# Editing a minibinder against a Coprothermobacter protein

The target is a putative conserved archaeal protein from Coprothermobacter.

Target sequence: MNSLINENSSKKKVVIVISSGDKQVIMPALNMALKSKRDNLYEDVKVQFFGISQKIAAEDPDVQELISELVKAGISPMACRHISDKFEVTVKLDNLGFDNVQIPIEIAKLVNEGYIPMVF

Starting binder: SEVEEAYEEALRLARETGEPGLVEFAERMVEDGSDFLSDDELVRKLKAFAKELRKILEKQKNQ

Computed backbone of the complex, before any changes:
């Protein structure tokens, strides 16, 4: 048993929250999440879309391509169910691999579990 | 107003947690959400958030 050195023992867990309606903010945030997951920079990486970003995800093919890469890497992005319903994008986001949840509740739960929230 | 009261309470609780990202989340909820959410919808989300923030603070006090 290798108990003396574990490079992952001090790694943090992060939840990346994407609320921006600006593609130039959304795309780098998604790339950061993807690279962090692929390179094991954190113990865990969660991704949440909350607000106008959910509409952009449902409409923009470049954003959707990065979301597909996140899903392939094992990250199921979350979205706010109420806001998805309001923008009438719930089915579209579900088809893209989103979990539609109550984001204000889910972010607090993740923080209580030790996730560091990073908001874009 | 009811939105302002819910917002101020959520901010107070979020600041007490020591997590700047929770403060920013609350700020974005109101700043951006006011463009497409009604006051009642904002109040409900802010109160749901505040309820969960109280659970975080309770856990911190027990540590």
């Amino acid at each position: 048993m290798n108990s003396l050195i574990n490079e992952n023992s001090s790694k943090k867990k992060v939840v990346i929250v994407i609320s921006s309606g600006d593609k130039q903010v959304i795309m780098p945030a998604l790339n950061m999440a993807l690279k962090s997951k692929r390179d094991n920079l954190y113990e865990d990486v969660k991704v949440q879309f909350f607000g106008i970003s959910q509409k952009i995800a449902a409409e923009d093919p470049d954003v959707q391509e990065l979301i597909s890469e996140l899903v392939k890497a094992g990250i199921s992005p979350m979205a706010c169910r109420h806001i998805s319903d309001k923008f009438e994008v719930t089915v579209k986001l579900d088809n893209l691999g989103f979990d539609n949840v109550q984001i204000p509740i889910e972010i607090a739960k993740l923080v209580n579990e030790g996730y560091i929230p990073m908001v874009f | 107003s009811e939105v302002e009261e819910a917002y101020e309470e959520a901010l107070r609780l979020a600041r007490e947690t020591g997590e700047p990202g929770l403060v920013e989340f609350a700020e974005r909820m109101v700043e951006d959400g006011s463009d497409f959410l009604s006051d009642d919808e904002l109040v409900r989300k802010l109160k749901a958030f505040a309820k969960e923030l109280r659970k975080i603070l309770e856990k911190q006090k027990n540590q």

All structures and changes in binding here are computed predictions, not measurements.

## Mutant 1

What happens when the starting binder takes R to K at position 28 and I to V at position 56?

Predicted affinity rises, and this mutant becomes the baseline for further edits. In helix 2, K28 stays against target V119 but lacks arginine's hydrogen bonds to S19 and the F120 backbone. In helix 3, the smaller V56 keeps target A108 and N112 but loses V111, while binder K59 settles against N112. Neither edit can be credited alone.

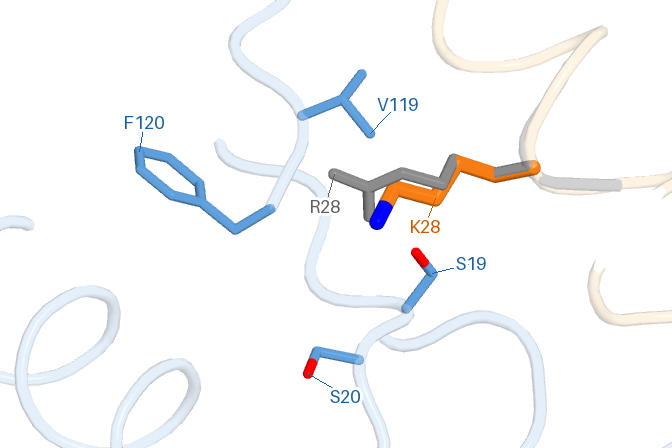
R to K at position 28, with the old side chain gray, the new one orange, and target S19, S20, V119 and F120 blue. Only one of the repeated predictions is pictured each time, with dashes for its possible hydrogen bonds; the description keeps to bonds found in a majority of the models.

## Mutant 2

How does L to F at loop position 37 fare?

Predicted affinity falls sharply. Leucine rests against target K86, whereas the ring meets H82 and I83. Binder E41 loses its salt bridge to target K86, and binder K45 its hydrogen bond to target H82, suggesting that the extra bulk disturbs nearby polar pairs.

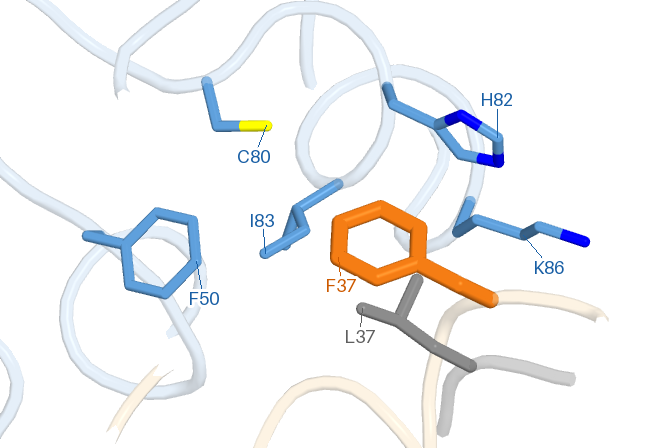
L to F at position 37, with target H82, I83 and K86.

## Mutant 3

What does F to Y at loop position 36 do?

It is expected to help, so Y36 joins the baseline. Both rings lie against target G51, I83 and F87, and the added hydroxyl shows no hydrogen bond to the target. The contacts leave the gain unexplained.

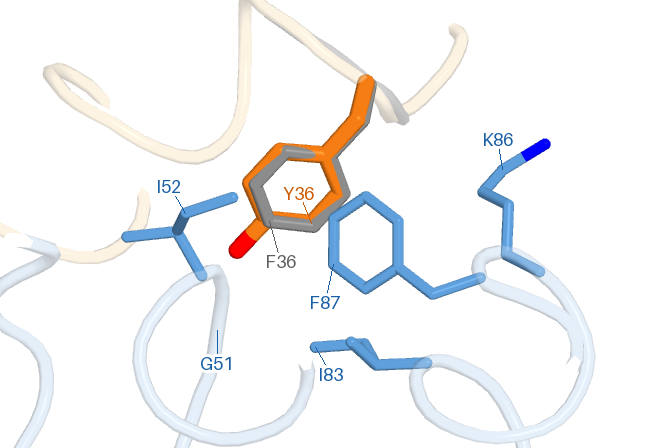
F to Y at position 36, with target G51, I83 and F87.

## Mutant 4

Does E to D at loop position 19 help or hurt?

It is expected to hurt badly. E19 only grazes target V111, I116 and P117, and with the shorter acid the binder cannot be placed reliably. Such light contacts do not explain so large a loss.

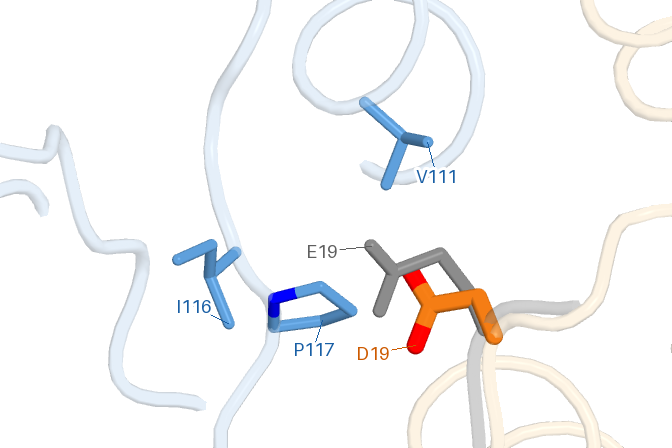
E to D at position 19, overlaid on the earlier pose, near target V111, I116 and P117.

## Mutant 5

What follows from M to W at position 29, in helix 2?

Predicted affinity falls steeply. Tryptophan touches target F50 and P104 just as methionine does, but binder K28, L37 and K45 lose contact with target F120, K86 and I83, respectively. The large, rigid ring may fit only by displacing other parts of the interface.

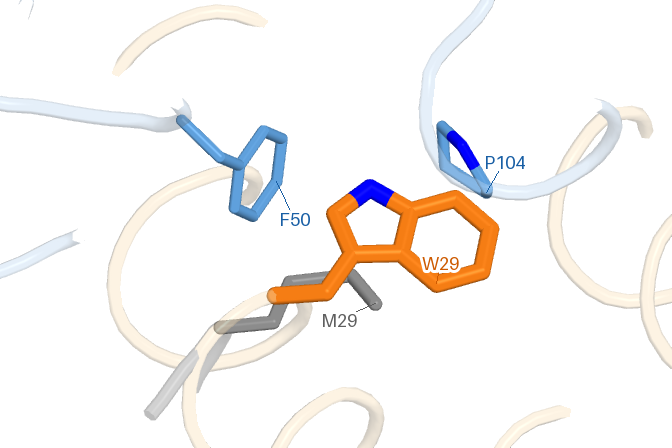
M to W at position 29, with target F50 and P104.

## Mutant 6

What is the effect of F to L at both positions 25 and 49?

Predicted affinity drops far below the baseline, and no dependable pose emerges. F25 in helix 2 normally nestles among target V17, F50, I103, P104 and I107, while F49 in helix 3 shares P104 and I107. Leucines may be too small to cover this hydrophobic patch, though the two edits are not separated.

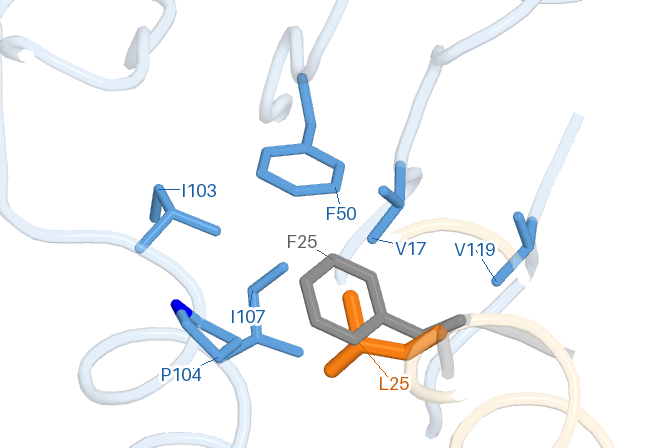
F to L at position 25, with target V17, F50, I103, P104 and I107.

## Mutant 7

How about E to T at position 24 with V to I at position 56?

The pair is expected to hurt greatly. In helix 2, T24 keeps glutamate's contact with target V119. Restoring I56 recovers target V111, while binder K59 stops resting against target N112. These small shifts neither explain the loss nor show which edit causes it.

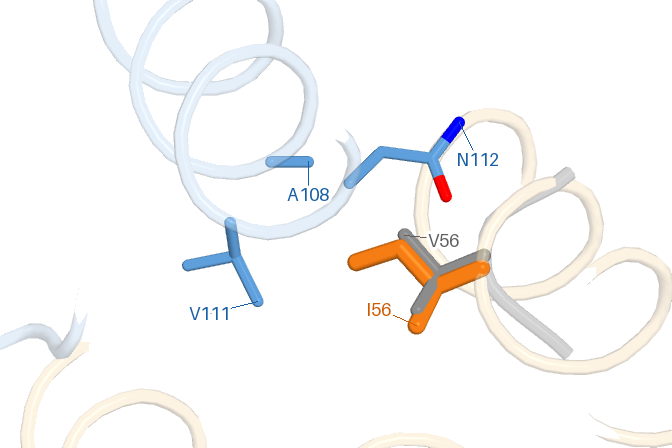
V to I at position 56, with target A108, V111 and N112.

## Mutant 8

What comes of E to K at position 24 and F to M at position 49?

Predicted affinity falls a long way, and the binder's placement becomes uncertain. One edit reverses a charge beside target V119, and the other replaces the ring on target P104 and I107 with a flexible chain. Either could be responsible.

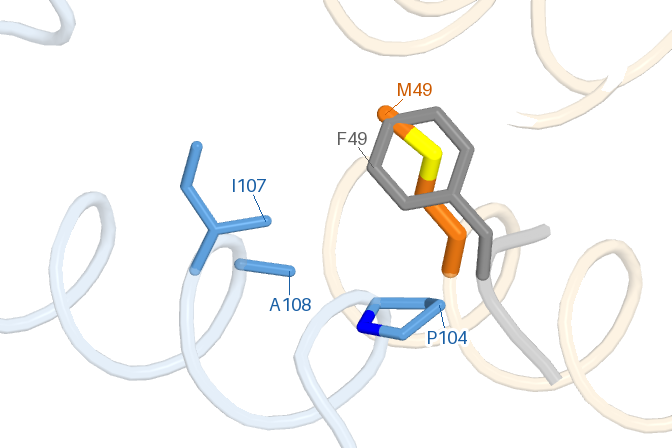
F to M at position 49, with target P104, I107 and A108.

## Mutant 9

How do E to R at position 19 and Y to D at position 36 perform together?

A large fall in affinity is predicted, with no trustworthy pose. Aspartate puts a small, charged group where a ring covers target G51, I83 and F87, which is plausibly costly. Yet the charge reversal near target P117 may matter too, since mutant 4 shows that position 19 is sensitive.

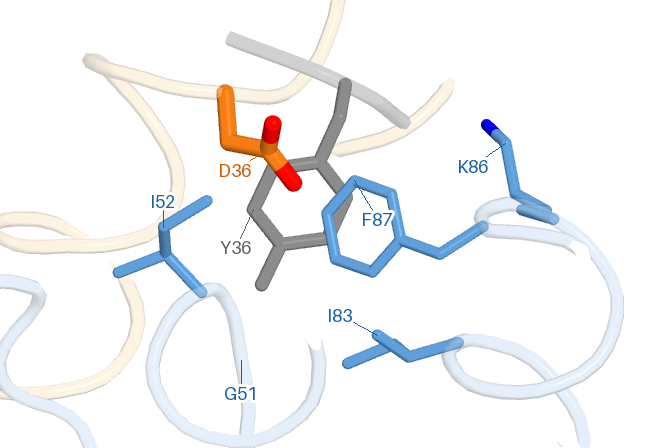
Y to D at position 36, with target G51, I83 and F87.

## Mutant 10

What does L to V at position 22, in helix 2, change?

Predicted affinity falls sharply. Leucine spans target I107, V111 and P117, but the shorter valine misses I107. Contacts also slip elsewhere, including binder Y36 with target G51. This hydrophobic surface appears to need leucine's reach.

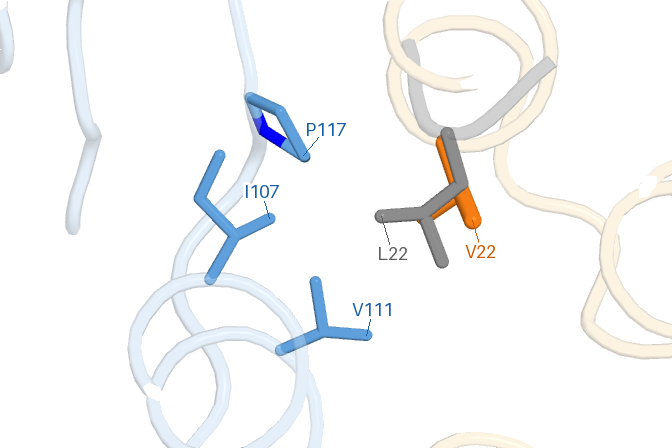
L to V at position 22, with target I107, V111 and P117.

## Mutant 11

Do E to A at position 19 and K to R at position 28 help or hurt?

They are expected to hurt severely. A19 gives up glutamate's faint hold on the target. R28 merely brushes target S19, S20, V119 and F120, whereas lysine sits against the last two. Binder K59 also loses its hydrogen bond to the target's N112 backbone. Each edit's share is unknown.

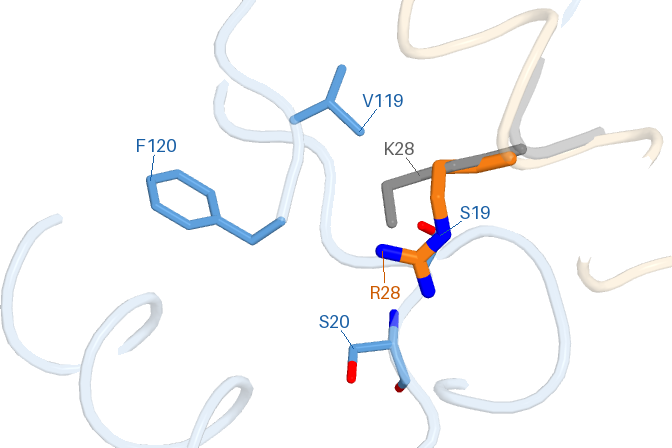
K to R at position 28, with target S19, S20, V119 and F120.

## Mutant 12

What results from F to M at position 25 and F to P at position 49?

Predicted affinity plunges, and the pose is unresolved. Both rings over target P104 and I107 are gone again. Proline also lacks the backbone hydrogen-bond donor that a helix uses, so it may distort helix 3, though its effect is not isolated.

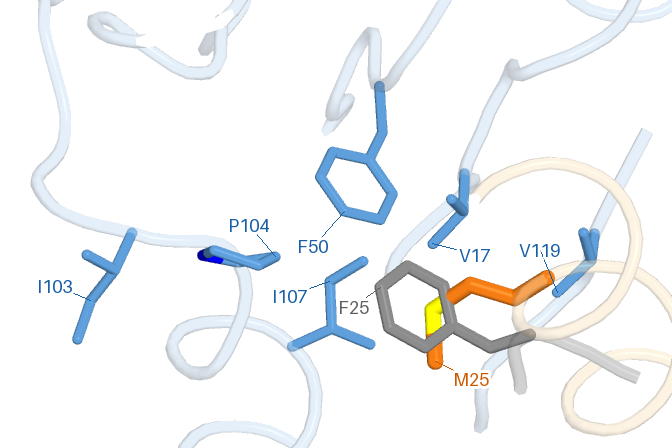
F to M at position 25, with target V17, F50, P104 and I107.

## Mutant 13

Where do L to I at position 22 and E to M at position 52 lead?

They lead to much lower predicted affinity and no reliable pose. Isoleucine branches closer to the backbone than leucine and may fit target I107, V111 and P117 poorly. Methionine removes a helix 3 charge beside target I105 and A108, which could also contribute.

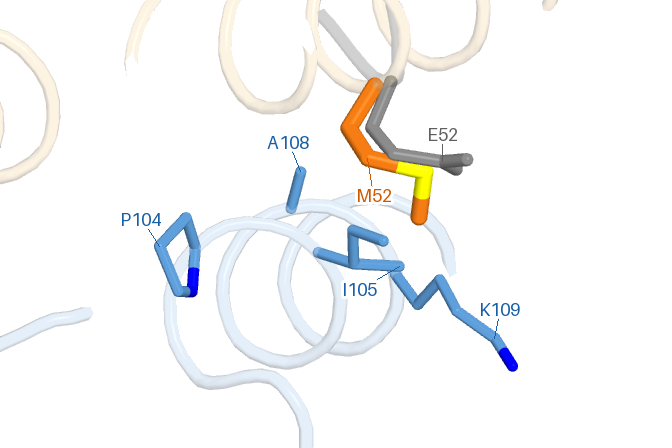
E to M at position 52, overlaid on the earlier pose, with target I105, A108 and K109.

## Mutant 14

What happens with F to Y at position 25 and D to M at loop position 32?

Predicted affinity falls heavily. Y25 gains hydrogen bonds to target Q48 and the I105 backbone but leaves I103 and P104. M32 meets target G51, whereas aspartate skims S19, and binder K28 shifts away from target V119 and F120. The hydroxyl may pull the ring out of its hydrophobic seat, although M32 cannot be ruled out.

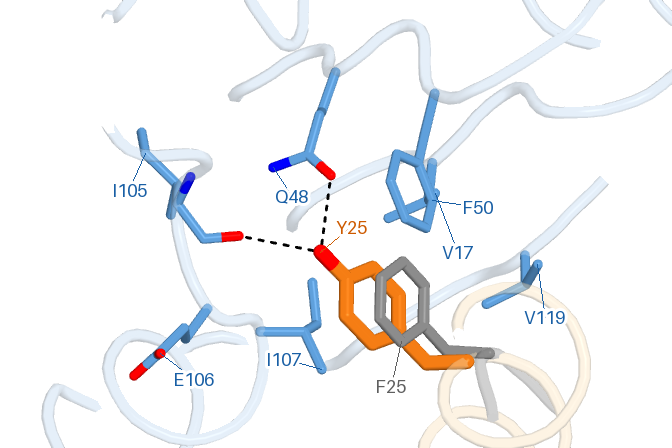
F to Y at position 25, with target V17, Q48, F50, I105 and I107.

## Mutant 15

How does the baseline respond to F to Y at position 49?

Its predicted affinity falls. The ring still lies on target P104 and I107, but binder A48 loses target I105 and binder K28 loses target F120. Accommodating a hydroxyl on this nonpolar surface may nudge the helices out of place.

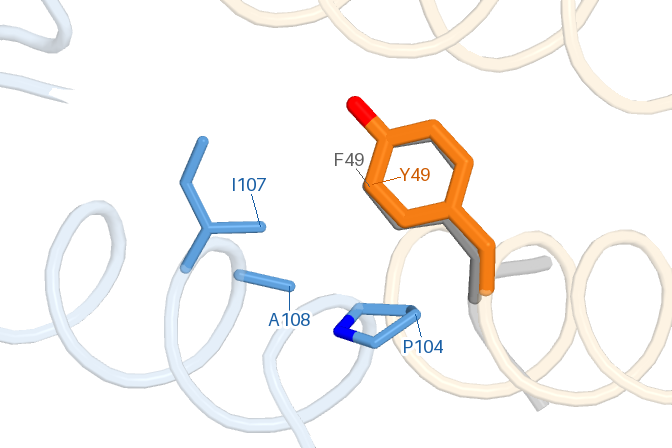
F to Y at position 49, with target P104, I107 and A108.

## Mutant 16

What is the effect of K to D at position 45, in helix 3?

Predicted affinity rises, and D45 enters the baseline. Lysine touches target F50, H82 and I83 and hydrogen-bonds to H82. Aspartate also bonds to H82, adds a hydrogen bond to Q102 and rests against P104. The binder's loop adjusts too: D35 bonds to the target's I52 backbone, while Y36 leaves target G51 and F87. A short hydrogen-bond acceptor seems to suit this polar site.

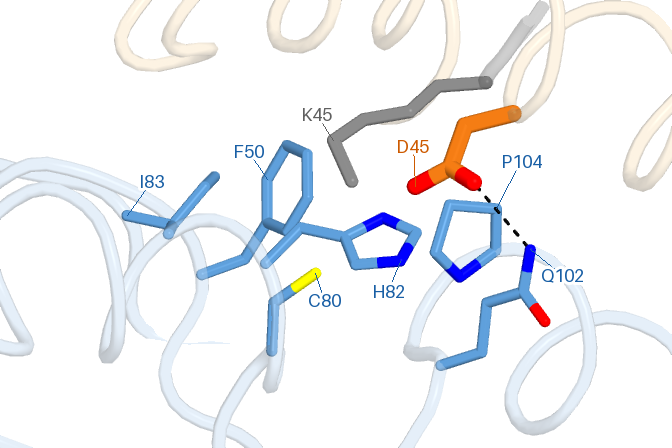
K to D at position 45, with target H82, Q102 and P104.

## Mutant 17

Does G to Q at loop position 33 help or hurt?

It is expected to hurt. Glycine makes no lasting target contact, while glutamine touches target F50 and hydrogen-bonds to its backbone. Binder Y36 regains target G51 and F87, but binder D35 loses G51 and its bond to target I52. The new contacts may not repay the loop's rearrangement.

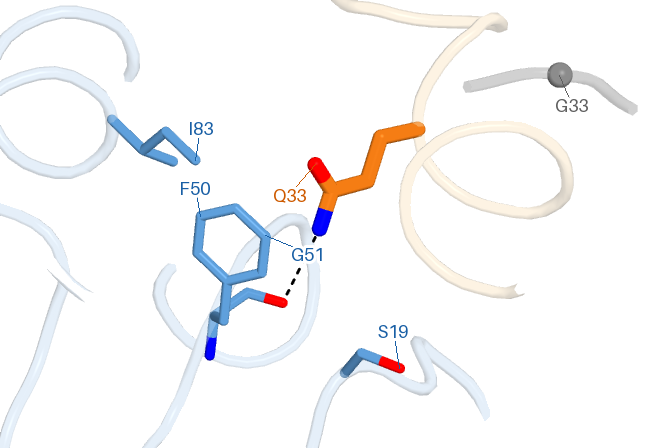
G to Q at position 33, with the old binder overlaid on the new pose, near target F50 and G51.

## Mutant 18

What does E to K at position 41, in helix 3, do?

It lowers predicted affinity. Glutamate leans on target H82, whereas lysine finds no stable partner, and binder D35 loses its hold on target G51, I52 and I83. A positive charge may be unwelcome near target K86, which pairs with E41 in the starting design.

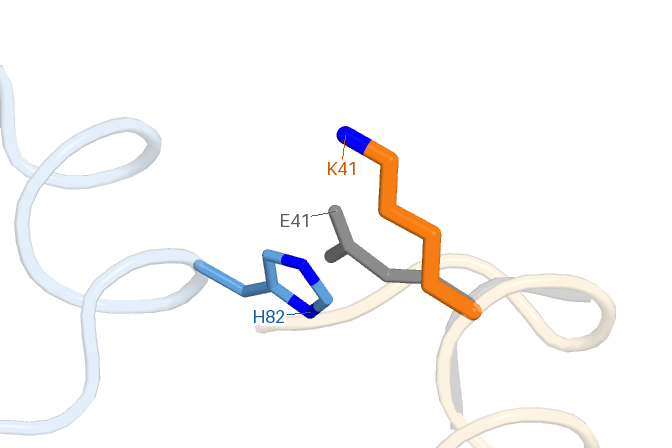
E to K at position 41, with target H82.

## Mutant 19

And what does E to D at position 41 do?

Predicted affinity is essentially unchanged, so the baseline keeps E41. Aspartate loses the contact with target H82, as lysine does, but without the penalty. This suggests that charge matters more here than that contact.

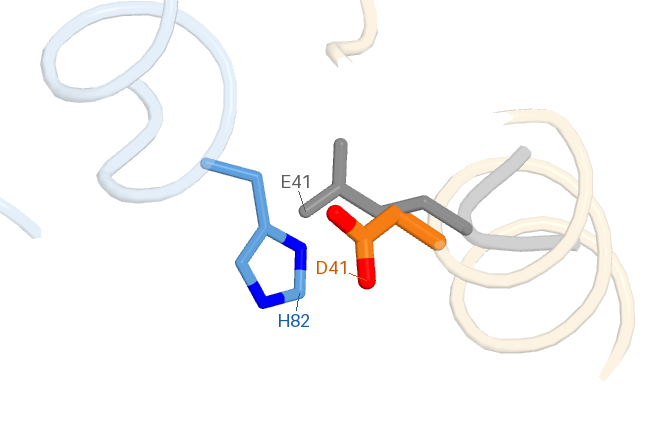
E to D at position 41, with target H82.

## What the predictions favor

The best design is mutant 16, with predicted affinity far above that of the starting binder. It carries R to K at position 28, F to Y at position 36, K to D at position 45 and I to V at position 56.

Final binder: SEVEEAYEEALRLARETGEPGLVEFAEKMVEDGSDYLSDDELVRDLKAFAKELRKVLEKQKNQ

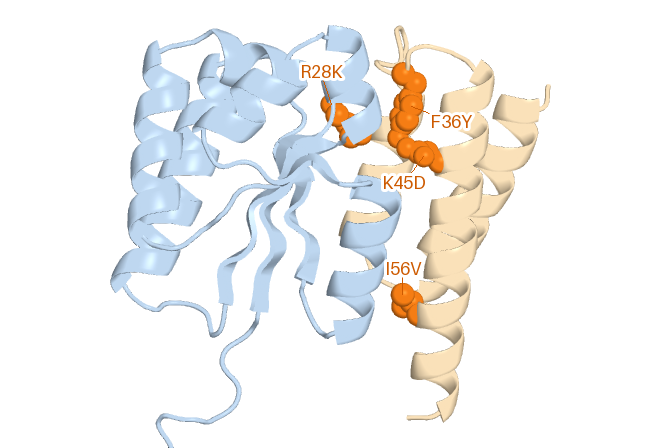
The final complex, with the target pale blue, the binder pale orange and the side chains changed from the start as orange spheres.

The predictions favor a closely fitted hydrophobic center. Binder L22, F25, M29 and F49 cover target V17, F50, I103, P104, I107, V111 and P117. This surface seems to want leucine's reach at 22, plain phenyl rings at 25 and 49, and a flexible chain at 29.

Around that center, they favor tyrosine at binder position 36 against target I83, aspartate at 45 bonding to target H82 and Q102, and either acid at 41. Binder K28 and V56 are supported as a pair. Binder E19 is worth keeping, although its contacts do not show why.

Edits expected to hurt include adding bulk at binder positions 29, 33 or 37, shortening 19 or 22, adding a hydroxyl at 49 and placing a positive charge at 41. Every mutant that replaces F25 also loses predicted affinity, though always alongside another edit. New hydrogen bonds appear to be a poor trade when they disturb the hydrophobic center.